An arginine stands out on this target: it sits on a helix, carries a positive charge, and in the starting pose three acidic residues of the binder's light chain reach for it. The target is a DUF7660 domain-containing protein from Bradyrhizobium, and the binder is an antibody Fv with a heavy and a light chain. Nothing here was measured in a lab: the structures are computed, and each effect was called from how a structure prediction model rated the interface.

Target sequence: MGADMSHRLIDAAPSNASELSAYVESLREHLLAHPEEWEQVTLDQYLEAFAAVLRDHQGPSSLGQSRLLDGHERESMPYAVLARLLHAASIYE

Starting binder: VH: QVQLQQSGPEVVKPGASVKMSCKASGYTFSKYKIHWVRQKPGQGLDWIGYIFPFVDLTDYDEKFKGKATLTSDTSTSTAYMELSSLRSEDTAVYYCARNARTRKRGRQFAYWGQGTLVTVSS VL: DIVMTQSPDSLAVSLGERVTMNCKSSQSLYDSEDKVDDLAWYQQKPGQSPKLLIYWANQRQSGVPDRFSGSGSGTDFTLTISSVQAEDVAVYYCQQSYYGFTFGGGTKLEIK

Here is the predicted structure of the unmutated complex.
Amino acid sequence: MGADMSHRLIDAAPSNASELSAYVESLREHLLAHPEEWEQVTLDQYLEAFAAVLRDHQGPSSLGQSRLLDGHERESMPYAVLARLLHAASIYE
Amino acid sequence: QVQLQQSGPEVVKPGASVKMSCKASGYTFSKYKIHWVRQKPGQGLDWIGYIFPFVDLTDYDEKFKGKATLTSDTSTSTAYMELSSLRSEDTAVYYCARNARTRKRGRQFAYWGQGTLVTVSS
Amino acid sequence: DIVMTQSPDSLAVSLGERVTMNCKSSQSLYDSEDKVDDLAWYQQKPGQSPKLLIYWANQRQSGVPDRFSGSGSGTDFTLTISSVQAEDVAVYYCQQSYYGFTFGGGTKLEIK
């Protein structure tokens, strides 16, 4: 049950705002069903982790580029990359 | 105990590719980045890139894009680096390293593998 | 790109002497949100992997002897060994992690 929800989060690749919205709802559902898999369970903790994830995965610098950003504009982020960063914030320190 | 065990030395010819491994134990593999660092004989340390297995995200230093490919297998707790189109100047020891977990964000490399020597010779 | 410059390239000291070595970055490593400098020091003994000594410029990693200390902020950083021991023979590297990951060229410490 938890593993199945986690696999859906890993496999998802939203390509627009509507799909990203659905992804965020799935992330919320995962938190409610499996809070023990989250290290950041308060809003304050999650926001701090998400800010850290964003800073560690900045735009077009050599460090900020990733497989998910391949070929995209340096000052934009694909929805699929943003989804992965939102998910990583659940356990990012 | 956190341990990173790297694959053994490789001797290859110019133009070949090599894939080395870094097997992790003692922690939840997917939750930490694995960084890769090159050290040419008698020289300093060059950061290559990292993989973040939790979300399968990679990033590379510009000079290693197209040269290095980072992958991982969470089921075996193993990170991999493939180096392509090898030349004699790619002869080096290649390290894997894991980031720390500190109170905020651990960007420092707290744990290191023993290194994999790759020798590129004619 | 952030350039990291270490000095001196090498030094030789007697056992028990106090040693300092310097690391300078081409831009500030101070993160105003986390209120730390993203600067680490590593020790690499002959034939061994690097070992983390100091993080956030001045925080000693667990298990590192008290004789090692880090100081500095912004662009200028120093590693100090208060009383050098025989096992401290190594190359010492600084590393910035503020924007990307860049190592300094290293300072080789020898016992004369």

Residues are numbered sequentially along each chain. The arginine is target R55, paired at the start with light D31, E33 and D34. Nearby lie target alanines A51 and A52, and the acids E48, D56 and E93. Heavy CDR-H2 covers a second patch, around target H57, H87, A88, I91 and Y92. Each trial is compared with the template, the best design so far.

## Trial 1: heavy 52, 59 and 102, light 99

The swaps were F to R at position 52 and D to E at position 59 in heavy CDR-H2, T to I at position 102 in heavy CDR-H3, and Y to L at position 99 in light CDR-L3. Against the target, this set was predicted to make for a far worse binder, so the template stayed as it was.

Before the swaps, heavy F52 lay against target A88 and Y92, and light Y99 against Q58. Heavy D59 and T102 made only slight contact. Afterward the model could not place the chains reliably, so there are no new contacts to read. Charged arginine is probably a poor stand-in for phenylalanine beside an alanine, but four swaps came together and none can be singled out.

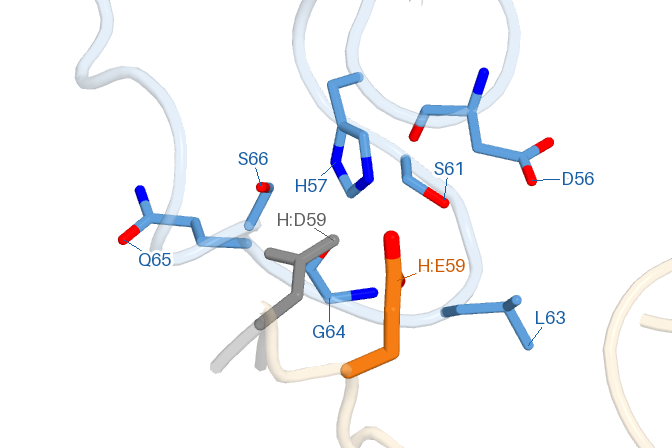
Close-up of D to E at heavy position 59, old side chain gray and new one orange, with target residues including H57 and S61 in blue. In every panel, a dashed line is a polar contact in that particular model; only those that persist from model to model count as bonds in the text.

## Trial 2: light 33 and 61

The swaps were E to F at position 33 in light CDR-L1 and Q to L at position 61 in light CDR-L2. As a result, affinity was predicted to increase, and both were carried into the template.

Light E33 had formed a salt bridge with target R55. F33 instead lay across A51, A52 and R55. Position 61 had no lasting contact before or after. R55 still had acidic partners: light D38 gained a salt bridge to it as light D34 lost one. A likely reason for the gain is that a phenylalanine ring suits the two alanines better than a charged glutamate does.

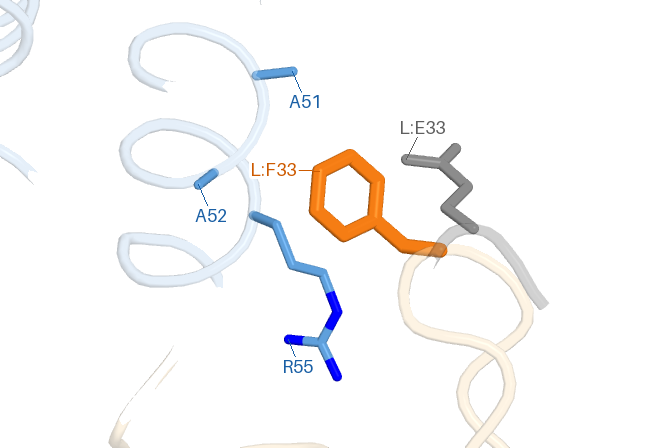
Close-up of E to F at light position 33, with target residues A51, A52 and R55.

## Trial 3: heavy 56, light 38

The swaps were D to E at position 56 in heavy CDR-H2 and D to W at position 38 in light CDR-L1. With both in, the binder was predicted to end up weaker, and the template was kept.

The backbone of heavy D56 had hydrogen-bonded to target R84; E56 lost that bond and lay against I10 instead. Light D38 gave up its salt bridge with R55, and W38 touched nothing lasting, though light D34 took over the pairing. The whole pose moved, and light F33 lost its contact with A52. Tryptophan has no negative charge to offer R55, which may be part of the cost.

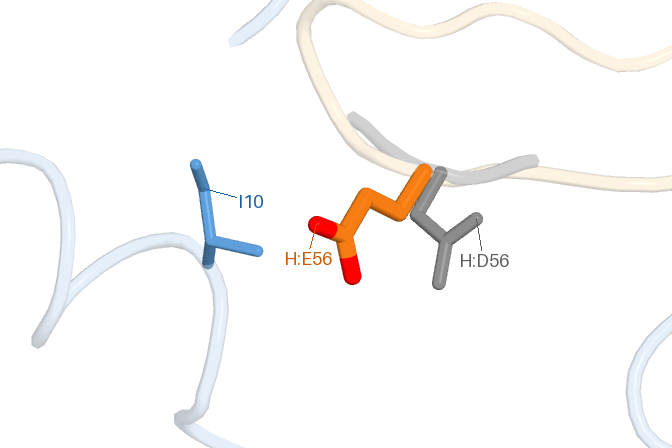
Close-up of D to E at heavy position 56, with target residue I10.

## Trial 4: heavy 59 and 106, light 33 and 97

The swaps were D to L at position 59 in heavy CDR-H2, G to S at position 106 in heavy CDR-H3, F to N at position 33 in light CDR-L1, and S to R at position 97 in light CDR-L3. Make these changes and predicted binding stays about the same; the template was not replaced.

Heavy D59 had hydrogen-bonded to the backbone of target S62, while L59 rested on H57. Light F33 had covered A51, A52 and R55; N33 touched none of them. Heavy S106 grazed E93, and light position 97 grazed R55 either way. Elsewhere, heavy L57 reached V81 and L85, and light Y99 hydrogen-bonded to E75. These gains may have offset the losses.

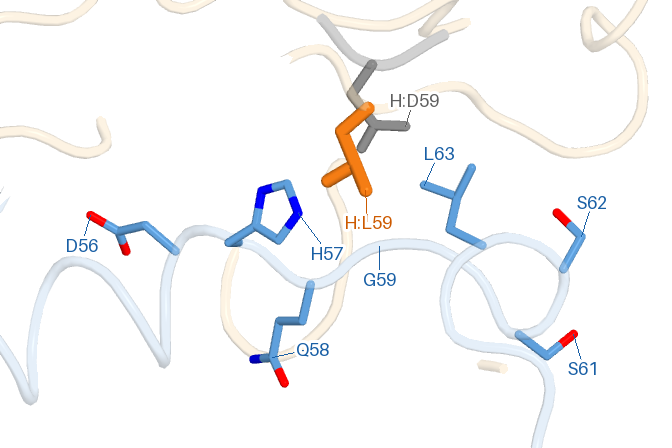
Close-up of D to L at heavy position 59, with target residues including H57, S61 and S62.

## Trial 5: heavy 101, light 33

The swaps were R to Q at position 101 in heavy CDR-H3 and F to G at position 33 in light CDR-L1. Once they were introduced, the binder was predicted to become weaker, and the template stood.

Heavy R101 had only light contact with target E93, and Q101 had none. Light G33 left A51, A52 and R55 uncovered. Heavy R103 gained a salt bridge with E48, while heavy L57 lost its contact with H57. The contacts don't settle the cause: N at light position 33 gave up the same contacts in trial 4 without a net predicted penalty.

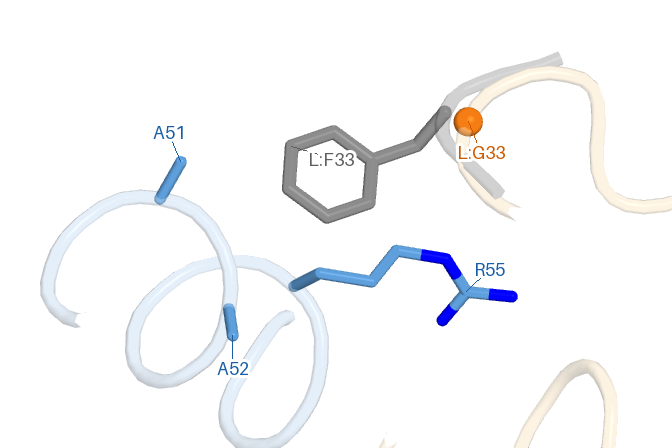
Close-up of F to G at light position 33, with target residues A51, A52 and R55.

## Trial 6: heavy 33 and 99

The swaps were K to D at position 33 in heavy CDR-H1 and N to R at position 99 in heavy CDR-H3. Engineered into the template, the pair was predicted to tighten binding to the target, and both were carried forward.

Heavy K33 had hydrogen-bonded to target H57 and Y92; D33 kept the bond to H57 and rested against it. Heavy N99 had touched nothing lasting, whereas R99 came lightly up to D56, Y92 and E93. Heavy K31 gained a salt bridge with E93, and heavy F52 reached H57. A positive arginine near two acids is a plausible contributor, though the two swaps were not tested apart.

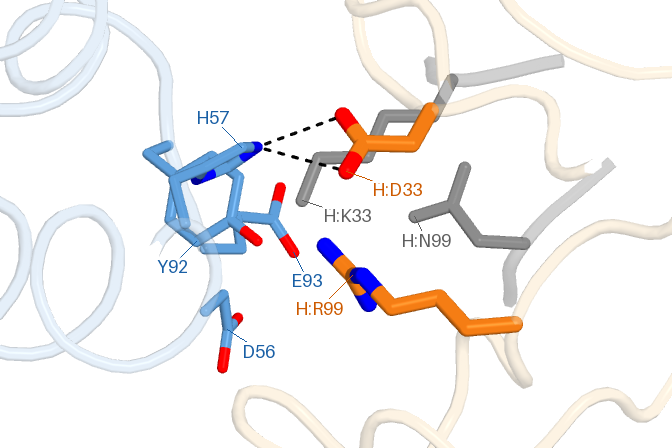
Close-up of K to D at heavy position 33 and N to R at heavy position 99, with target residues D56, H57, Y92 and E93.

## Trial 7: heavy 33, 99 and 104, light 37

The swaps were D to E at position 33 in heavy CDR-H1, R to K at position 99 and K to G at position 104 in heavy CDR-H3, and D to N at position 37 in light CDR-L1. Against the target, they were predicted to make for a worse binder, and the template was kept.

Heavy E33 held the same contacts with target H57 as D33. K99 formed a salt bridge with D56 but left Y92 and E93. Heavy K104 had paired with E48, and G104 merely grazed E93. Light position 37 had no lasting contact either way. Losing the charge pair with E48 may have hurt, since glycine has no side chain to replace it.

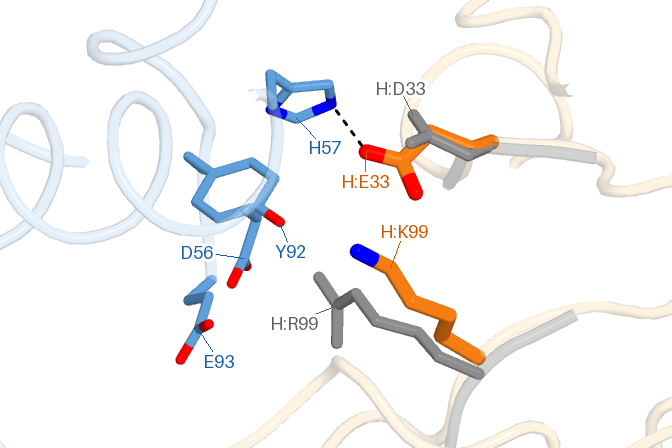
Close-up of D to E at heavy position 33 and R to K at heavy position 99, with target residues D56, H57, Y92 and E93.

## Trial 8: heavy 52, 57 and 59, light 31

The swaps were F to Y at position 52, L to M at position 57 and D to P at position 59, all in heavy CDR-H2, and D to L at position 31 in light CDR-L1. As a result, affinity was predicted to fall sharply, and the template was unchanged.

Heavy Y52 kept F52's neighbors, target H57, A88 and Y92. M57 traded V81 for H57 and L85. Heavy D59 had hydrogen-bonded to S61, but P59 made only slight contact there. Light D31 had a salt bridge with R55, which L31 merely lay against. Heavy R107 also lost its salt bridge with D56. Uncharged leucine cannot answer the charge on R55, a likely part of the loss.

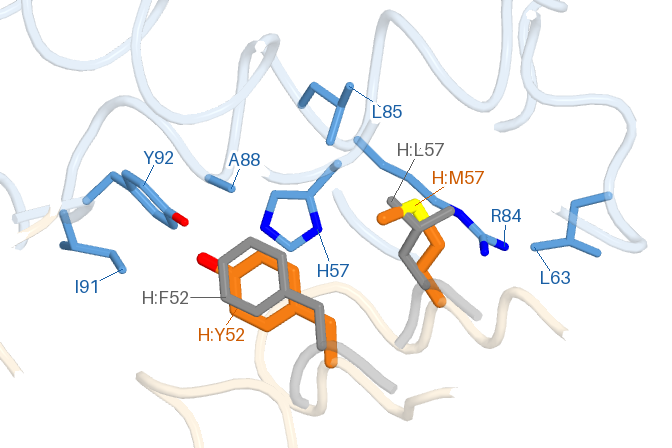
Close-up of F to Y at heavy position 52 and L to M at heavy position 57, with target residues including H57, L85, A88 and Y92.

## Trial 9: heavy 102 and 103

The swaps were T to R at position 102 and R to K at position 103, both in heavy CDR-H3. With them in place, the binder was predicted to bind about as well as the template, which was not replaced.

Neither original residue had a lasting contact. Heavy R102 formed a salt bridge with target E48, lay against A52, Y92 and E93, and hydrogen-bonded to the backbone of Y92. K103 also paired with E48. The contacts don't explain why so much new bonding brought no predicted gain.

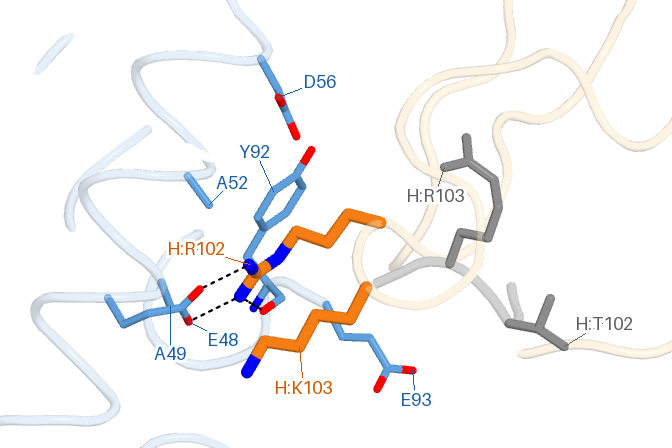
Close-up of T to R at heavy position 102 and R to K at heavy position 103, the old binder laid onto the new pose, with target residues including E48, A52, Y92 and E93.

## Trial 10: heavy 28, 31 and 102, light 100

The swaps were T to I at position 28 and K to H at position 31 in heavy CDR-H1, T to R at position 102 in heavy CDR-H3, and G to L at position 100 in light CDR-L3. Make these changes and binding to the target is predicted to go up; all four joined the template.

Heavy K31 had paired with target E39 and E93; H31 rested on I91 instead. R102 made the contacts seen in trial 9, plus a backbone-to-backbone hydrogen bond with E93. I28 and L100 made only slight contact. The pose moved, bringing heavy L57 onto H57 and the backbone of heavy T58 into a hydrogen bond with S61. Arginine's charge suits E48, but trial 9 suggests R102 alone may not account for the gain.

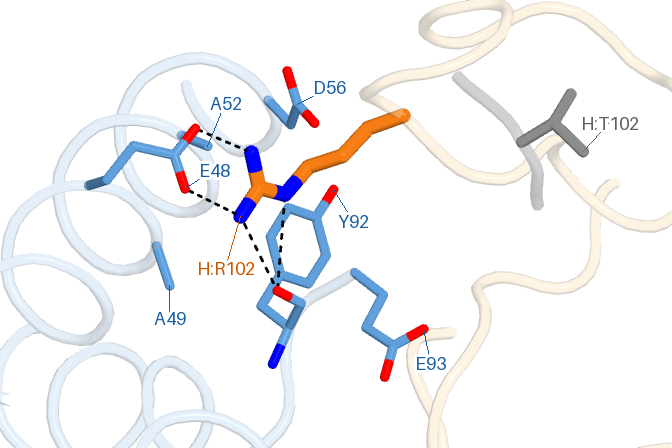
Close-up of T to R at heavy position 102, the old binder laid onto the new pose, with target residues including E48, A52, Y92 and E93.

## Trial 11: heavy 50 and 54

The swaps were Y to S at position 50 and F to V at position 54, both in heavy CDR-H2. Once they were introduced, the binder was predicted to become far weaker, and the template held.

Heavy Y50 had lain against target H57; S50 reached nothing lasting. F54 had covered H87, A88 and I91, while V54 only skimmed I10, A88 and I91. Two backbone hydrogen bonds also went, from heavy T58 to S61 and from light Y98 to R55. Both new side chains are smaller and lack a ring, so they probably cover too little of the surface.

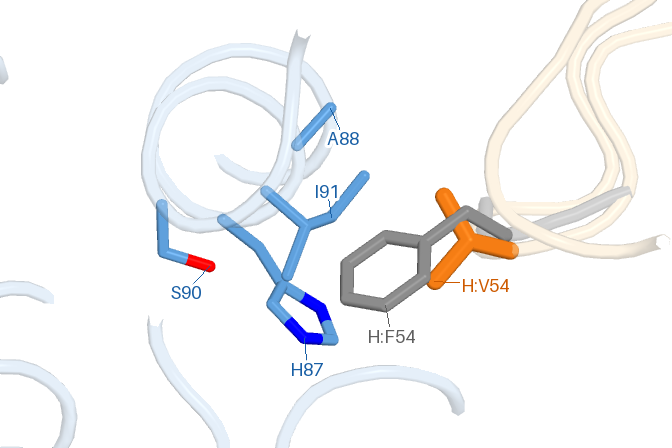
Close-up of F to V at heavy position 54, with target residues H87, A88, S90 and I91.

## Trial 12: light 36 and 58

The swaps were V to K at position 36 in light CDR-L1 and N to S at position 58 in light CDR-L2. Engineered into the template, they were predicted to preserve binding, with about the same result, and were not carried forward.

None of the four residues, old or new, had a lasting contact with the target. Heavy R102 did change partners, leaving E48 and the backbone of Y92 for a salt bridge with D56. Swaps at positions away from the interface plausibly have little to disturb.

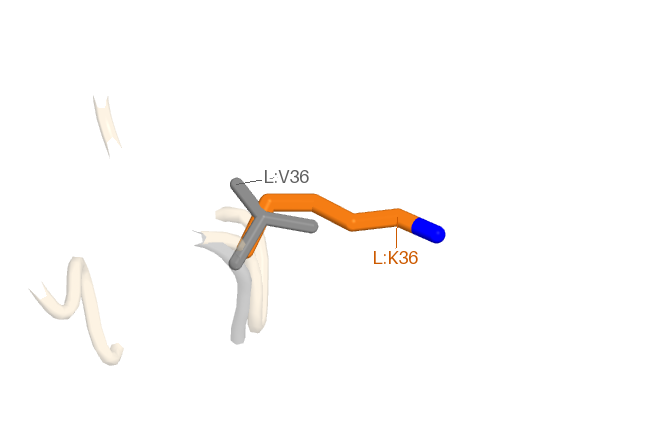
Close-up of V to K at light position 36, where no target residue is close enough to be drawn.

## Trial 13: heavy 32 and 57

The swaps were Y to W at position 32 in heavy CDR-H1 and L to G at position 57 in heavy CDR-H2. Against the target, the pair was predicted to make for a worse binder, and the template stayed.

Heavy W32 made fuller contact with target E93 than Y32 had. L57 had rested on H57, but G57 only grazed S62. Hydrogen bonds from the backbones of heavy D56 and T58, to R84 and S61, were lost, as was one from heavy D59 to the backbone of S61. Glycine has no side chain to cover H57, which may be part of the cost.

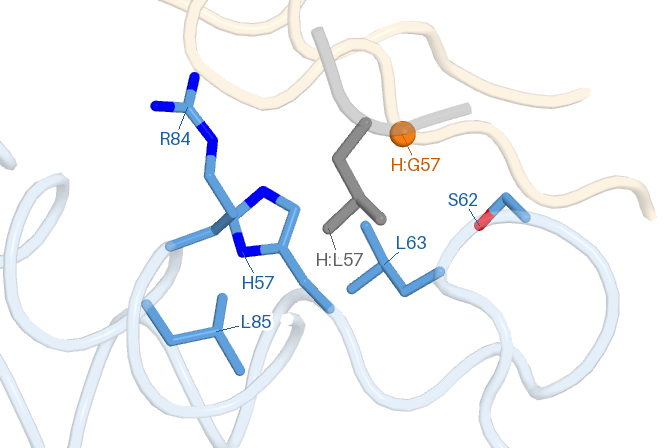
Close-up of L to G at heavy position 57, with target residues including H57, S62 and L85.

## Trial 14: heavy 54 and 57

The swaps were F to E at position 54 and L to P at position 57, both in heavy CDR-H2. As a result, affinity was predicted to drop by a large margin, and the template was kept.

Heavy F54 had covered target H87, A88 and I91, and L57 had rested on H57. With the swaps in, the model gave no dependable placement, so the new contacts cannot be read. A charged glutamate is likely a poor fit beside A88 and I91, though the proline may have contributed.

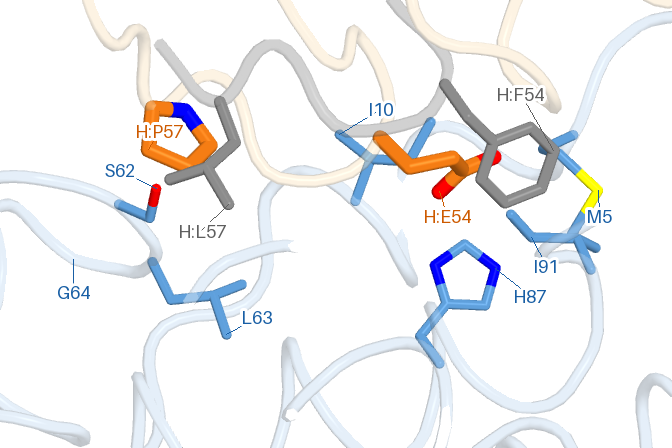
Close-up of F to E at heavy position 54 and L to P at heavy position 57, with target residues including I10, H87 and I91.

## Trial 15: heavy 33, 102 and 107, light 98

The swaps were D to H at position 33 in heavy CDR-H1, R to N at position 102 and R to S at position 107 in heavy CDR-H3, and Y to D at position 98 in light CDR-L3. With all four in, the binder was predicted to end up far weaker, and the template was unchanged.

Heavy H33 still hydrogen-bonded to target H57. N102 kept only the contact with Y92, losing the salt bridge with E48. S107 lost R107's salt bridge with D56, and light D98 lost the backbone hydrogen bond to R55. Heavy R101 also let go of E93. Removing two positive charges that faced target acids is a plausible reason.

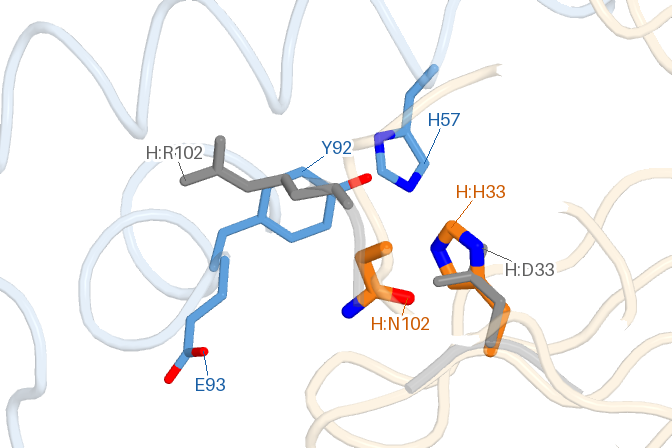
Close-up of R to N at heavy position 102 and D to H at heavy position 33, the old binder laid onto the new pose, with target residues H57, Y92 and E93.

## Trial 16: heavy 50 and 57

The swaps were Y to I at position 50 and L to Y at position 57, both in heavy CDR-H2. Make them and binding to the target is predicted to go down by a large margin; the template stood.

Heavy I50 lost Y50's contact with target H57. Y57 touched H57, G59 and L63 and hydrogen-bonded to the backbones of Q58 and G59. Meanwhile heavy D59 lost its hydrogen bonds to S61. Isoleucine has no aromatic ring to set against H57, and the new contacts at position 57 evidently did not make up for what was lost.

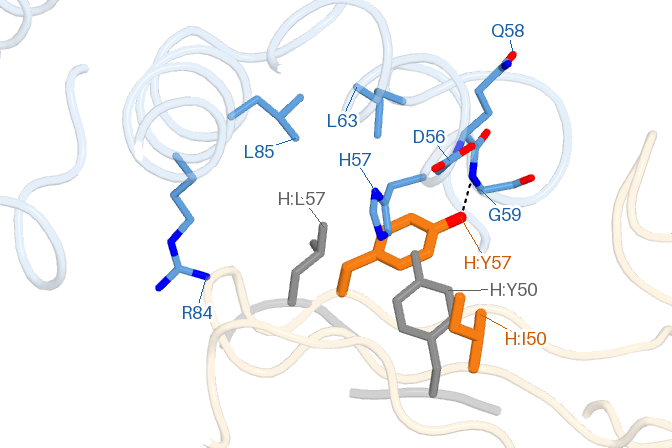
Close-up of L to Y at heavy position 57 and Y to I at heavy position 50, with target residues including H57, Q58, G59 and L63.

## The design that came out ahead

The best design overall was the one made in trial 10, predicted to bind far better than the starting binder.

Final binder: VH: QVQLQQSGPEVVKPGASVKMSCKASGYIFSHYDIHWVRQKPGQGLDWIGYIFPFVDLTDYDEKFKGKATLTSDTSTSTAYMELSSLRSEDTAVYYCARRARRRKRGRQFAYWGQGTLVTVSS VL: DIVMTQSPDSLAVSLGERVTMNCKSSQSLYDSFDKVDDLAWYQQKPGQSPKLLIYWANQRLSGVPDRFSGSGSGTDFTLTISSVQAEDVAVYYCQQSYYLFTFGGGTKLEIK

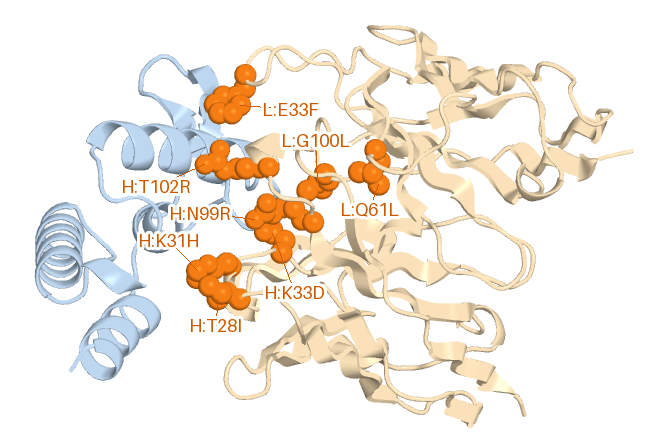
The whole final complex, target pale blue and binder pale orange, with the side chains that differ from the start as orange spheres.

## What this target wants from a binder

The predictions favor an aromatic, greasy heavy CDR-H2. Y50 against target H57, and F54 against H87, A88 and I91, look most important: every swap at either position fell in a far weaker design, though always with a partner swap. F52 belongs to the same patch, but its swaps came in larger groups, so its own weight is less certain. Leucine at 57 is the safest choice so far, since M, G, P and Y all came in weaker designs. Position 59 is less clear, as leucine there was tolerated in one mixed set.

Heavy CDR-H3 is favored to carry positive charge toward target E48, D56 and E93, through R99, R101, R102, R103 and R107. The evidence for R102 is mixed: its arrival was neutral in one set and helpful in another. In heavy CDR-H1, aspartate at 33 suits H57.

On the light chain, the predictions favor acids at 31 and 38 for R55, with phenylalanine at 33 over A51 and A52. That phenylalanine looks helpful rather than essential, because asparagine was tolerated in one set.

What to avoid, on these predictions, is charge or a small side chain at heavy 54, loss of the ring at heavy 50, and stripping arginines from CDR-H3 or acids from around R55.